The target was an Imm41 family immunity protein from Moraxellaceae.

Target sequence: MVDIEYNECNEIFFGIDSFNYFLEEENLWNVEKYWKLEYFLIKLCANLEDEQVLHRELVANLYYLSFSINNLINSHKDTSDFYEIKNFNEDEADYCRDRLNYIMRILWGRIPFNSHDYMITSNPLIQKELNLSK

Starting minibinder sequence: MDREKVRRLLEEAKDKDKEEFKKLVRKAEDLTLEGIYEEEEVSVKEMFEIHEAIFRAQENYYKR

All structures and changes in binding described here were computed, not measured in the lab.

The first step was Y37N/K45I, and versus the starting design this variant was probably a much weaker binder. Y37, in the binder's second helix, had packed against target R56 and A60 and made a backbone hydrogen bond to R56, whereas the smaller asparagine only grazed them. Position 45 hardly reached target W108 as either lysine or isoleucine. Lost aromatic packing was a plausible cause, though the two mutations were not tested separately.

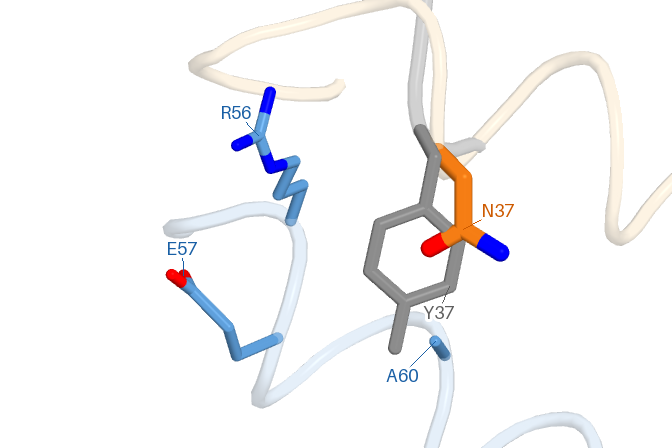
Y37N near target R56, E57 and A60, with the old side chain gray, the new one orange and target residues blue. The close-ups each come from a single predicted structure, whose polar contacts are dashed; only those that persist from model to model count as bonds in the text.

Binding affinity following the next step, E39L/H51T, was predicted to be higher. In the binder's loop, L39 made a backbone hydrogen bond to target R56, which E39 had scarcely approached. In the third helix, T51 packed against target Y63, giving up the histidine's contacts with F67, M104 and W108. Binder Y37 lost its hydrogen bond, and I54 and F55 lost packing, so the contacts did not readily explain the gain. The pair became the current lead.

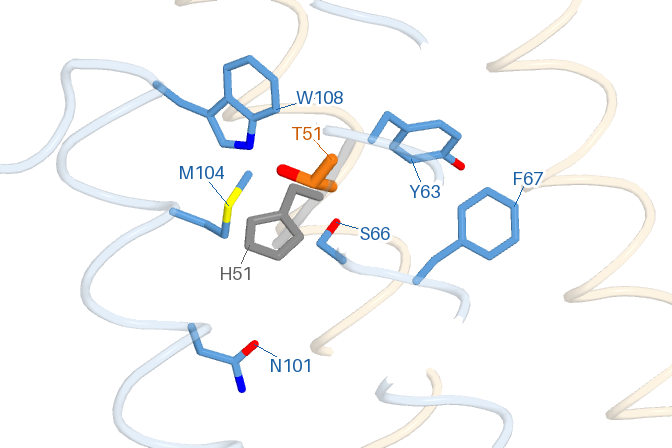
H51T among target Y63, S66, F67, N101, M104 and W108.

A28Y/F48R made the binder stick less tightly in the model. Binder F48 had rested against target W108 and R110. Arginine kept both contacts, added G109 and hydrogen-bonded to the W108 backbone, but it also put a positive charge beside R110, where a neutral ring may have fitted better. The new Y28 only brushed target Y63, and binder E29 lost its backbone hydrogen bond to that residue.

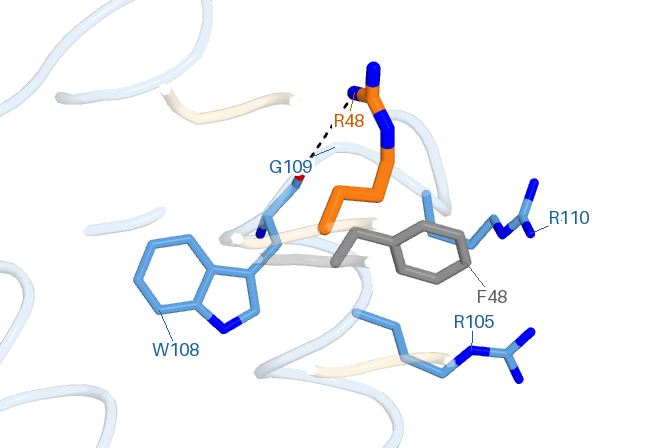
F48R beside target R105, W108, G109 and R110.

Predicted affinity after E41L/V44K stood level with that of the current lead. On the binder's short strand, L41 kept the contact with target V53 and added M1. At the start of the third helix, K44 preserved the valine's backbone hydrogen bond to target Q52 and its packing on Q52, L54 and W108, while reaching the backbone carbonyls of L48 and E51. These additions brought no evident benefit, and the lead was unchanged.

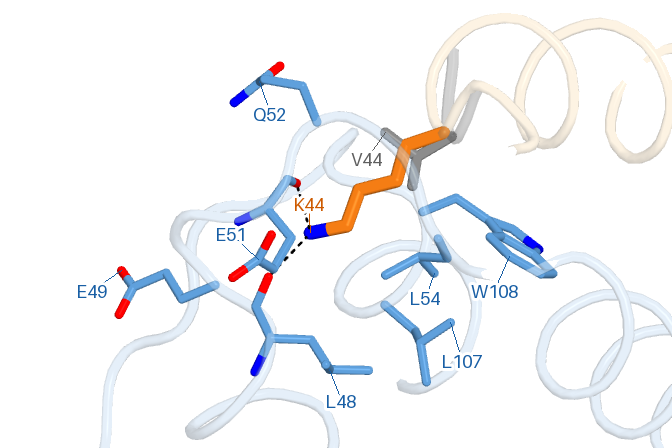
V44K with target L48, E51, Q52, L54 and W108.

Versus the current lead, A28D/I36A was probably a far weaker binder. The variant could not be placed on the target reliably, so its contacts were unknown. Binder A28 had made no steady contact, but I36 had nestled among R56, V59, A60 and Y63 on a target helix. Alanine would leave much of that hydrophobic space empty, although the new charge at position 28 could also have contributed.

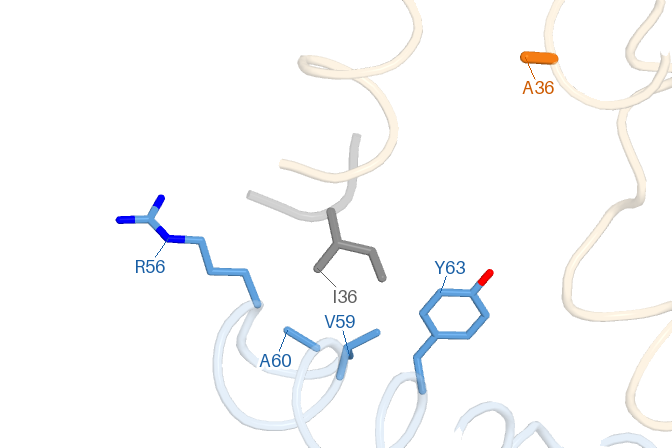
I36A, laid onto the earlier design's pose, with target R56, V59, A60 and Y63.

Computed affinity following E52M turned out essentially unchanged. E52, in the binder's third helix, had formed a salt bridge with target R105, which methionine hardly touched. The binder's own R56 also no longer lay close to R105, perhaps offsetting the loss by easing repulsion. Exposed salt bridges often contribute little because water competes for both charges. The mutation was not kept.

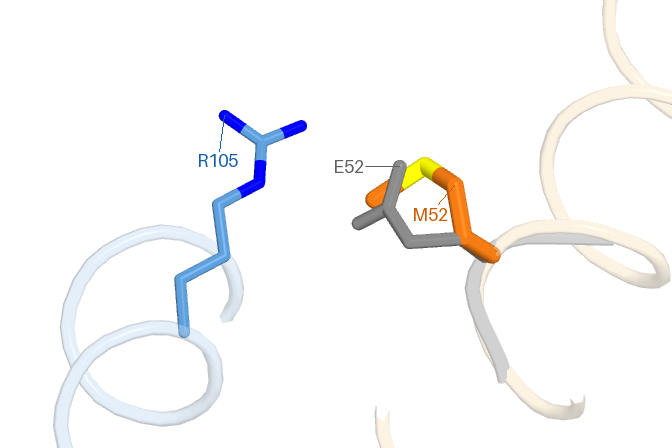
E52M next to target R105.

Put simply, M47L was predicted to make the binder hold on far less tightly. M47, in the binder's third helix, had packed against target V59, Y63 and W108, and with leucine there the model found no dependable binding arrangement. The two side chains are similarly hydrophobic, so shape was the likely issue: slender, flexible methionine can thread between aromatic rings where branched leucine may not fit.

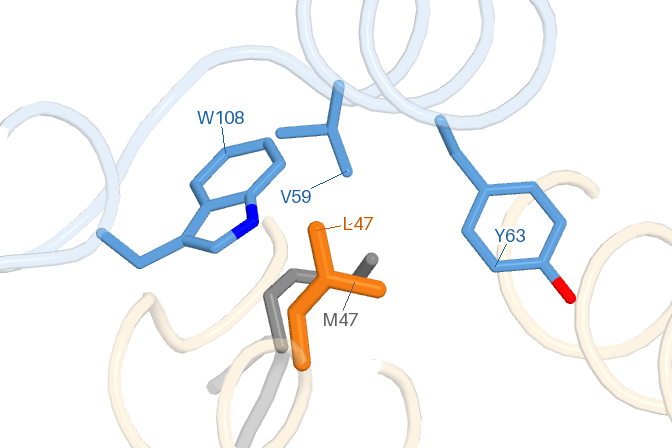
M47L with target V59, Y63 and W108.

Modelled affinity after V44K/M47A fell below that of the current lead. K44 again bonded to the backbone of target L48 and E51. A47 still touched Y63 and W108 and made a backbone hydrogen bond to Y63, but it could not reach V59. New contacts from binder I54, F55 and Q58 did not make up the difference. The drop was milder than with M47L, suggesting that underfilling this site cost less than filling it with the wrong shape.

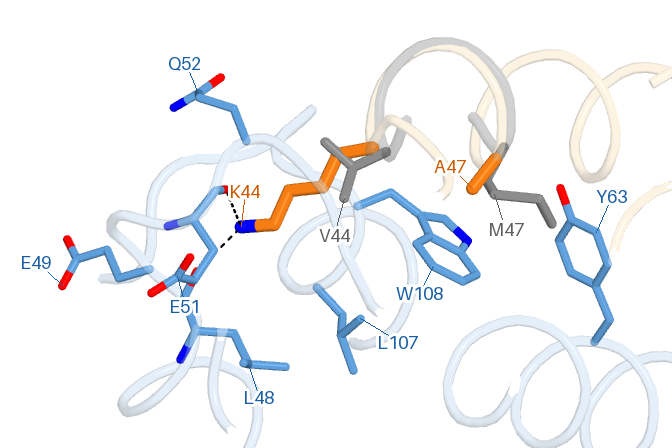
V44K/M47A with target L48, E51, Q52, Y63 and W108.

The K18E variant was probably a weaker binder than the current lead. K18, early in the binder's second helix, had formed a salt bridge with D78 in a target loop, whereas glutamate made no lasting contact. That loop also carries D81, so the charge reversal may have made this end of the binder too negative for its surroundings.

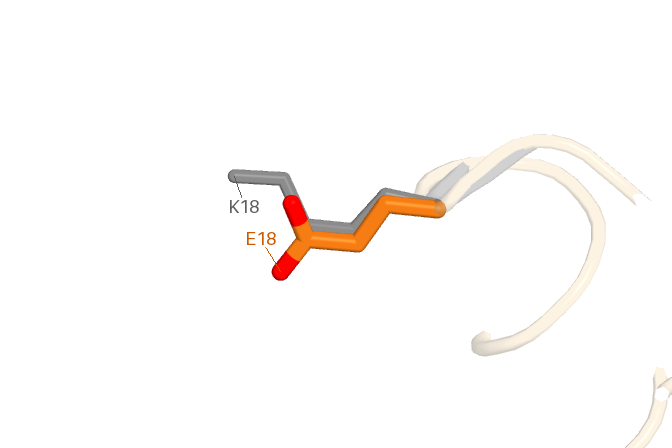
K18E, with the old binder laid onto the new pose and no target residue close enough to be drawn.

Binding affinity following E41L/E52D was predicted to stay about the same. Binder L41 packed against V53 and H55 on the target's strand, and the shorter D52 fell out of salt-bridge range of target R105. Elsewhere, binder L33 gained contact with target F67, while K18 lost its bridge to D78. Neither salt bridge therefore looked essential, and the lead was retained.

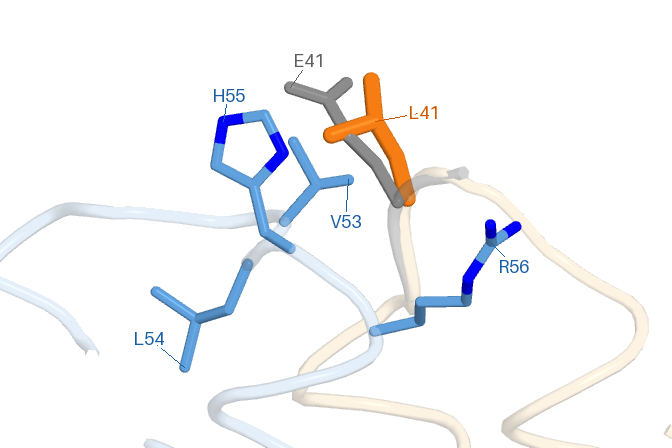
E41L beside target V53, L54, H55 and R56.

T32L made the binder grip the target much less tightly, according to the prediction. Both threonine and leucine at this position in the second helix packed against target Y63, so the contacts alone did not explain the drop. One possibility was that the larger side chain crowded a tyrosine already hemmed in by binder L33, I36 and M47.

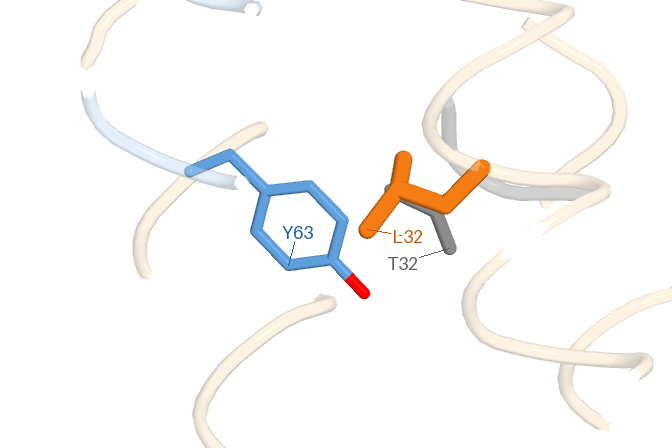
T32L against target Y63.

Expected affinity after E29Q stood above that of the current lead. Glutamine, in the binder's second helix, kept the packing on target F67 and the hydrogen bond to N71, though the backbone hydrogen bond to Y63 disappeared. A neutral amide may have suited the spot because it can hydrogen-bond without the cost of partly burying a charge against an aromatic ring. Binder R26, F55 and Y62 also gained packing on target F67, N101 and N74, respectively. E29Q was carried forward.

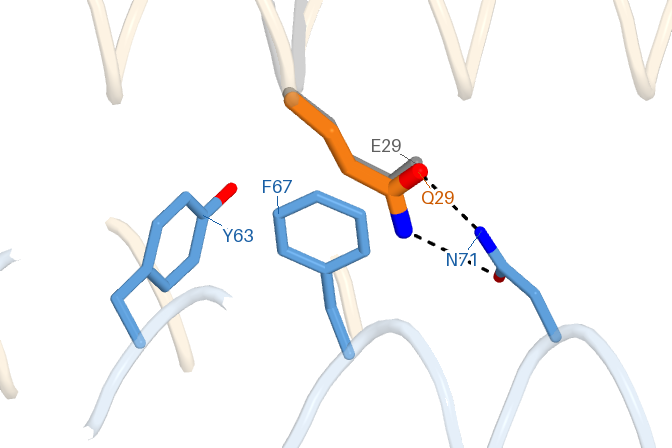
E29Q with target Y63, F67 and N71.

Versus this new lead, V44K on its own was probably an equally good binder. Lysine once more kept the backbone hydrogen bond to target Q52 and the packing on L54 and W108, and added bonds to the L48 and E51 backbone. Its long aliphatic stem apparently stood in for valine. Although the lead had since changed, this pointed to M47A as the source of the loss in V44K/M47A. Valine stayed.

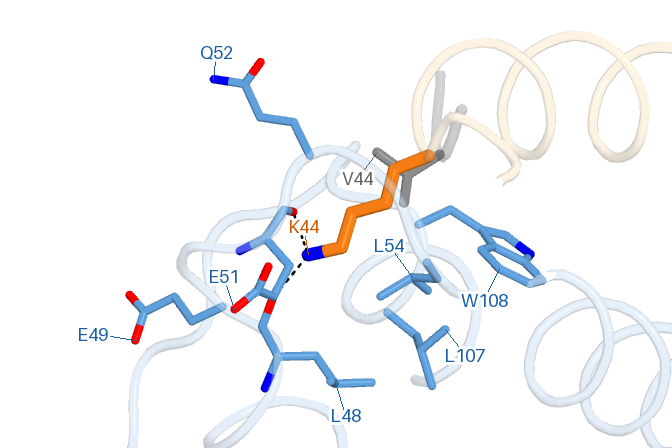
V44K with target L48, E51, Q52, L54 and W108.

Computed affinity following E41P was likewise unchanged. Proline packed against target V53 as glutamate had. The neighbouring binder E40 traded its backbone-to-backbone hydrogen bond with target R56 for a side-chain bond to that residue's backbone, plus some packing. Position 41 thus seemed indifferent to charge and even to the loss of its amide hydrogen. The mutation was set aside.

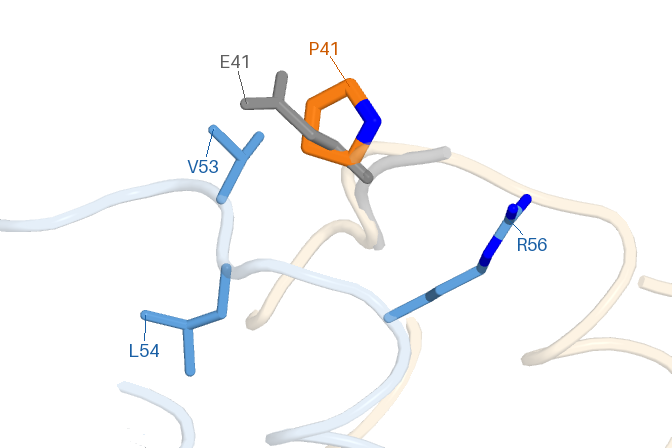
E41P beside target V53, L54 and R56.

Put simply, I36L loosened the binder's predicted hold on the target. Leucine still packed against target V59 and A60 but lost R56 and Y63, and binder Y62 lost contact with target N74. The two isomers differ only in where they branch, so isoleucine's bulk near the backbone probably matched this surface better. That reading also agreed with the earlier loss when alanine occupied the position.

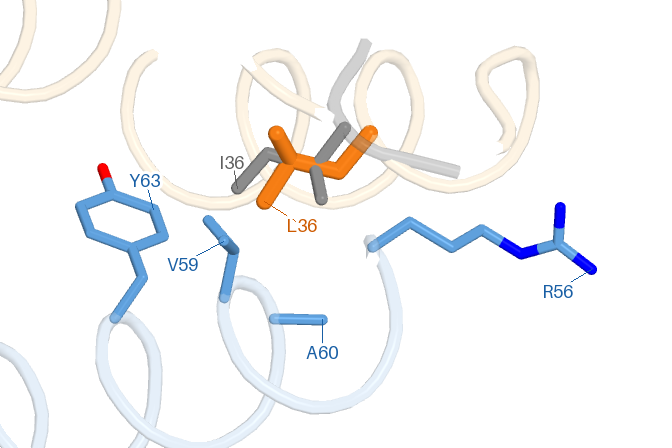
I36L with target R56, V59, A60 and Y63.

Predicted affinity after K18P/T51W rose above that of the current lead. Binder T51 had packed only on target Y63, whereas tryptophan spanned Y63, N101, M104, R105 and W108 and hydrogen-bonded to S66. Its broad ring could fill the space between two target helices while still offering a polar NH. P18 gave up the salt bridge to target D78 and only skimmed that loop, but unlike glutamate it added no negative charge. Tryptophan was the likelier contributor, though neither mutation was tested alone, and both were adopted.

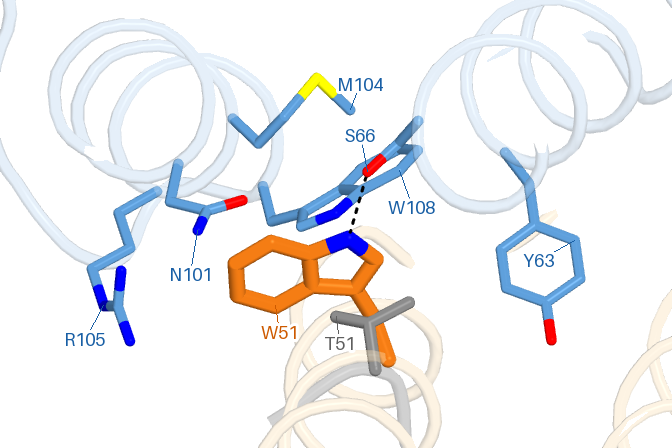
T51W among target Y63, S66, N101, M104, R105 and W108.

Versus the current lead, F55V was probably an equally good binder. F55, one helical turn beyond W51, had packed against target N70 and N101. Valine only grazed N101 and R105, and binder Q58 lost its hydrogen bond to N70. These contacts with a polar patch apparently contributed little, and phenylalanine was retained.

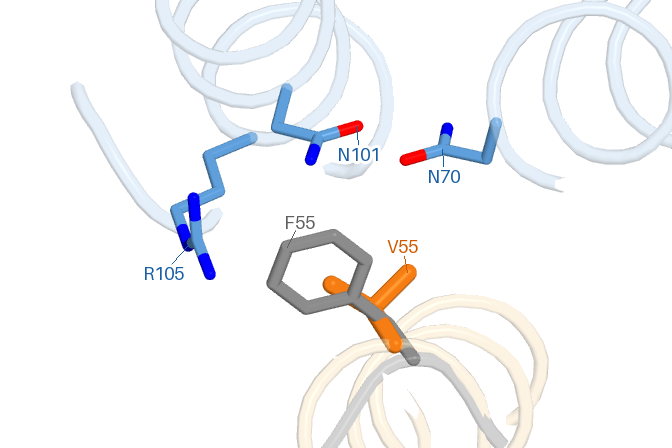
F55V near target N70, N101 and R105.

The best design overall was the K18P/T51W variant, which differed from the start by K18P/E29Q/E39L/H51W and was predicted to bind far better, with a confidently modelled interface.

Final sequence: MDREKVRRLLEEAKDKDPEEFKKLVRKAQDLTLEGIYELEEVSVKEMFEIWEAIFRAQENYYKR

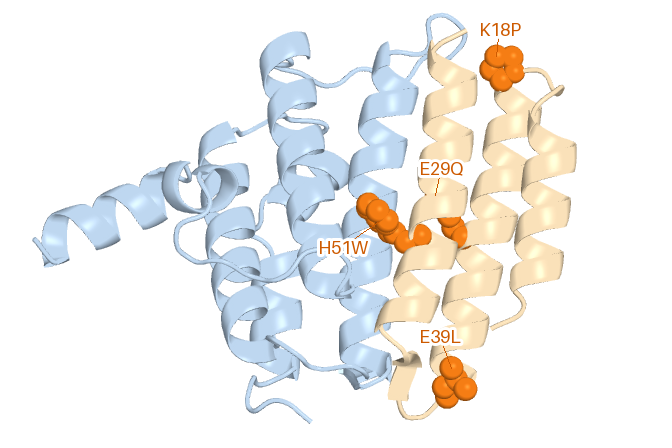
The final complex, with the target pale blue, the binder pale orange and side chains that differ from the start as orange spheres.

For this target, the predictions favored a close-fitting hydrophobic core over V59, A60, Y63, F67 and W108. On the binder, that meant isoleucine at 36, methionine at 47, the small threonine at 32 and probably tryptophan at 51, supported by L33 and the aromatic rings of Y37 and F48. Neutral glutamine was preferred to glutamate at 29, beside target F67 and N71. Backbone hydrogen bonds from binder positions 39, 40, 42 and 44 to target R56, L54 and Q52 held one edge of the modelled interface.

Binder positions 41, 44, 52 and 55 tolerated the replacements tried, and extra hydrogen bonds or exposed salt bridges did not reliably raise predicted affinity. The predictions argued against leucine at 32, 36 or 47, despite its hydrophobicity, and against a negative charge at 18, near the target's acidic loop. Less certainly, since these came in pairs, they also disfavored shrinking 36, 37 or 47 and placing arginine at 48 beside target R110.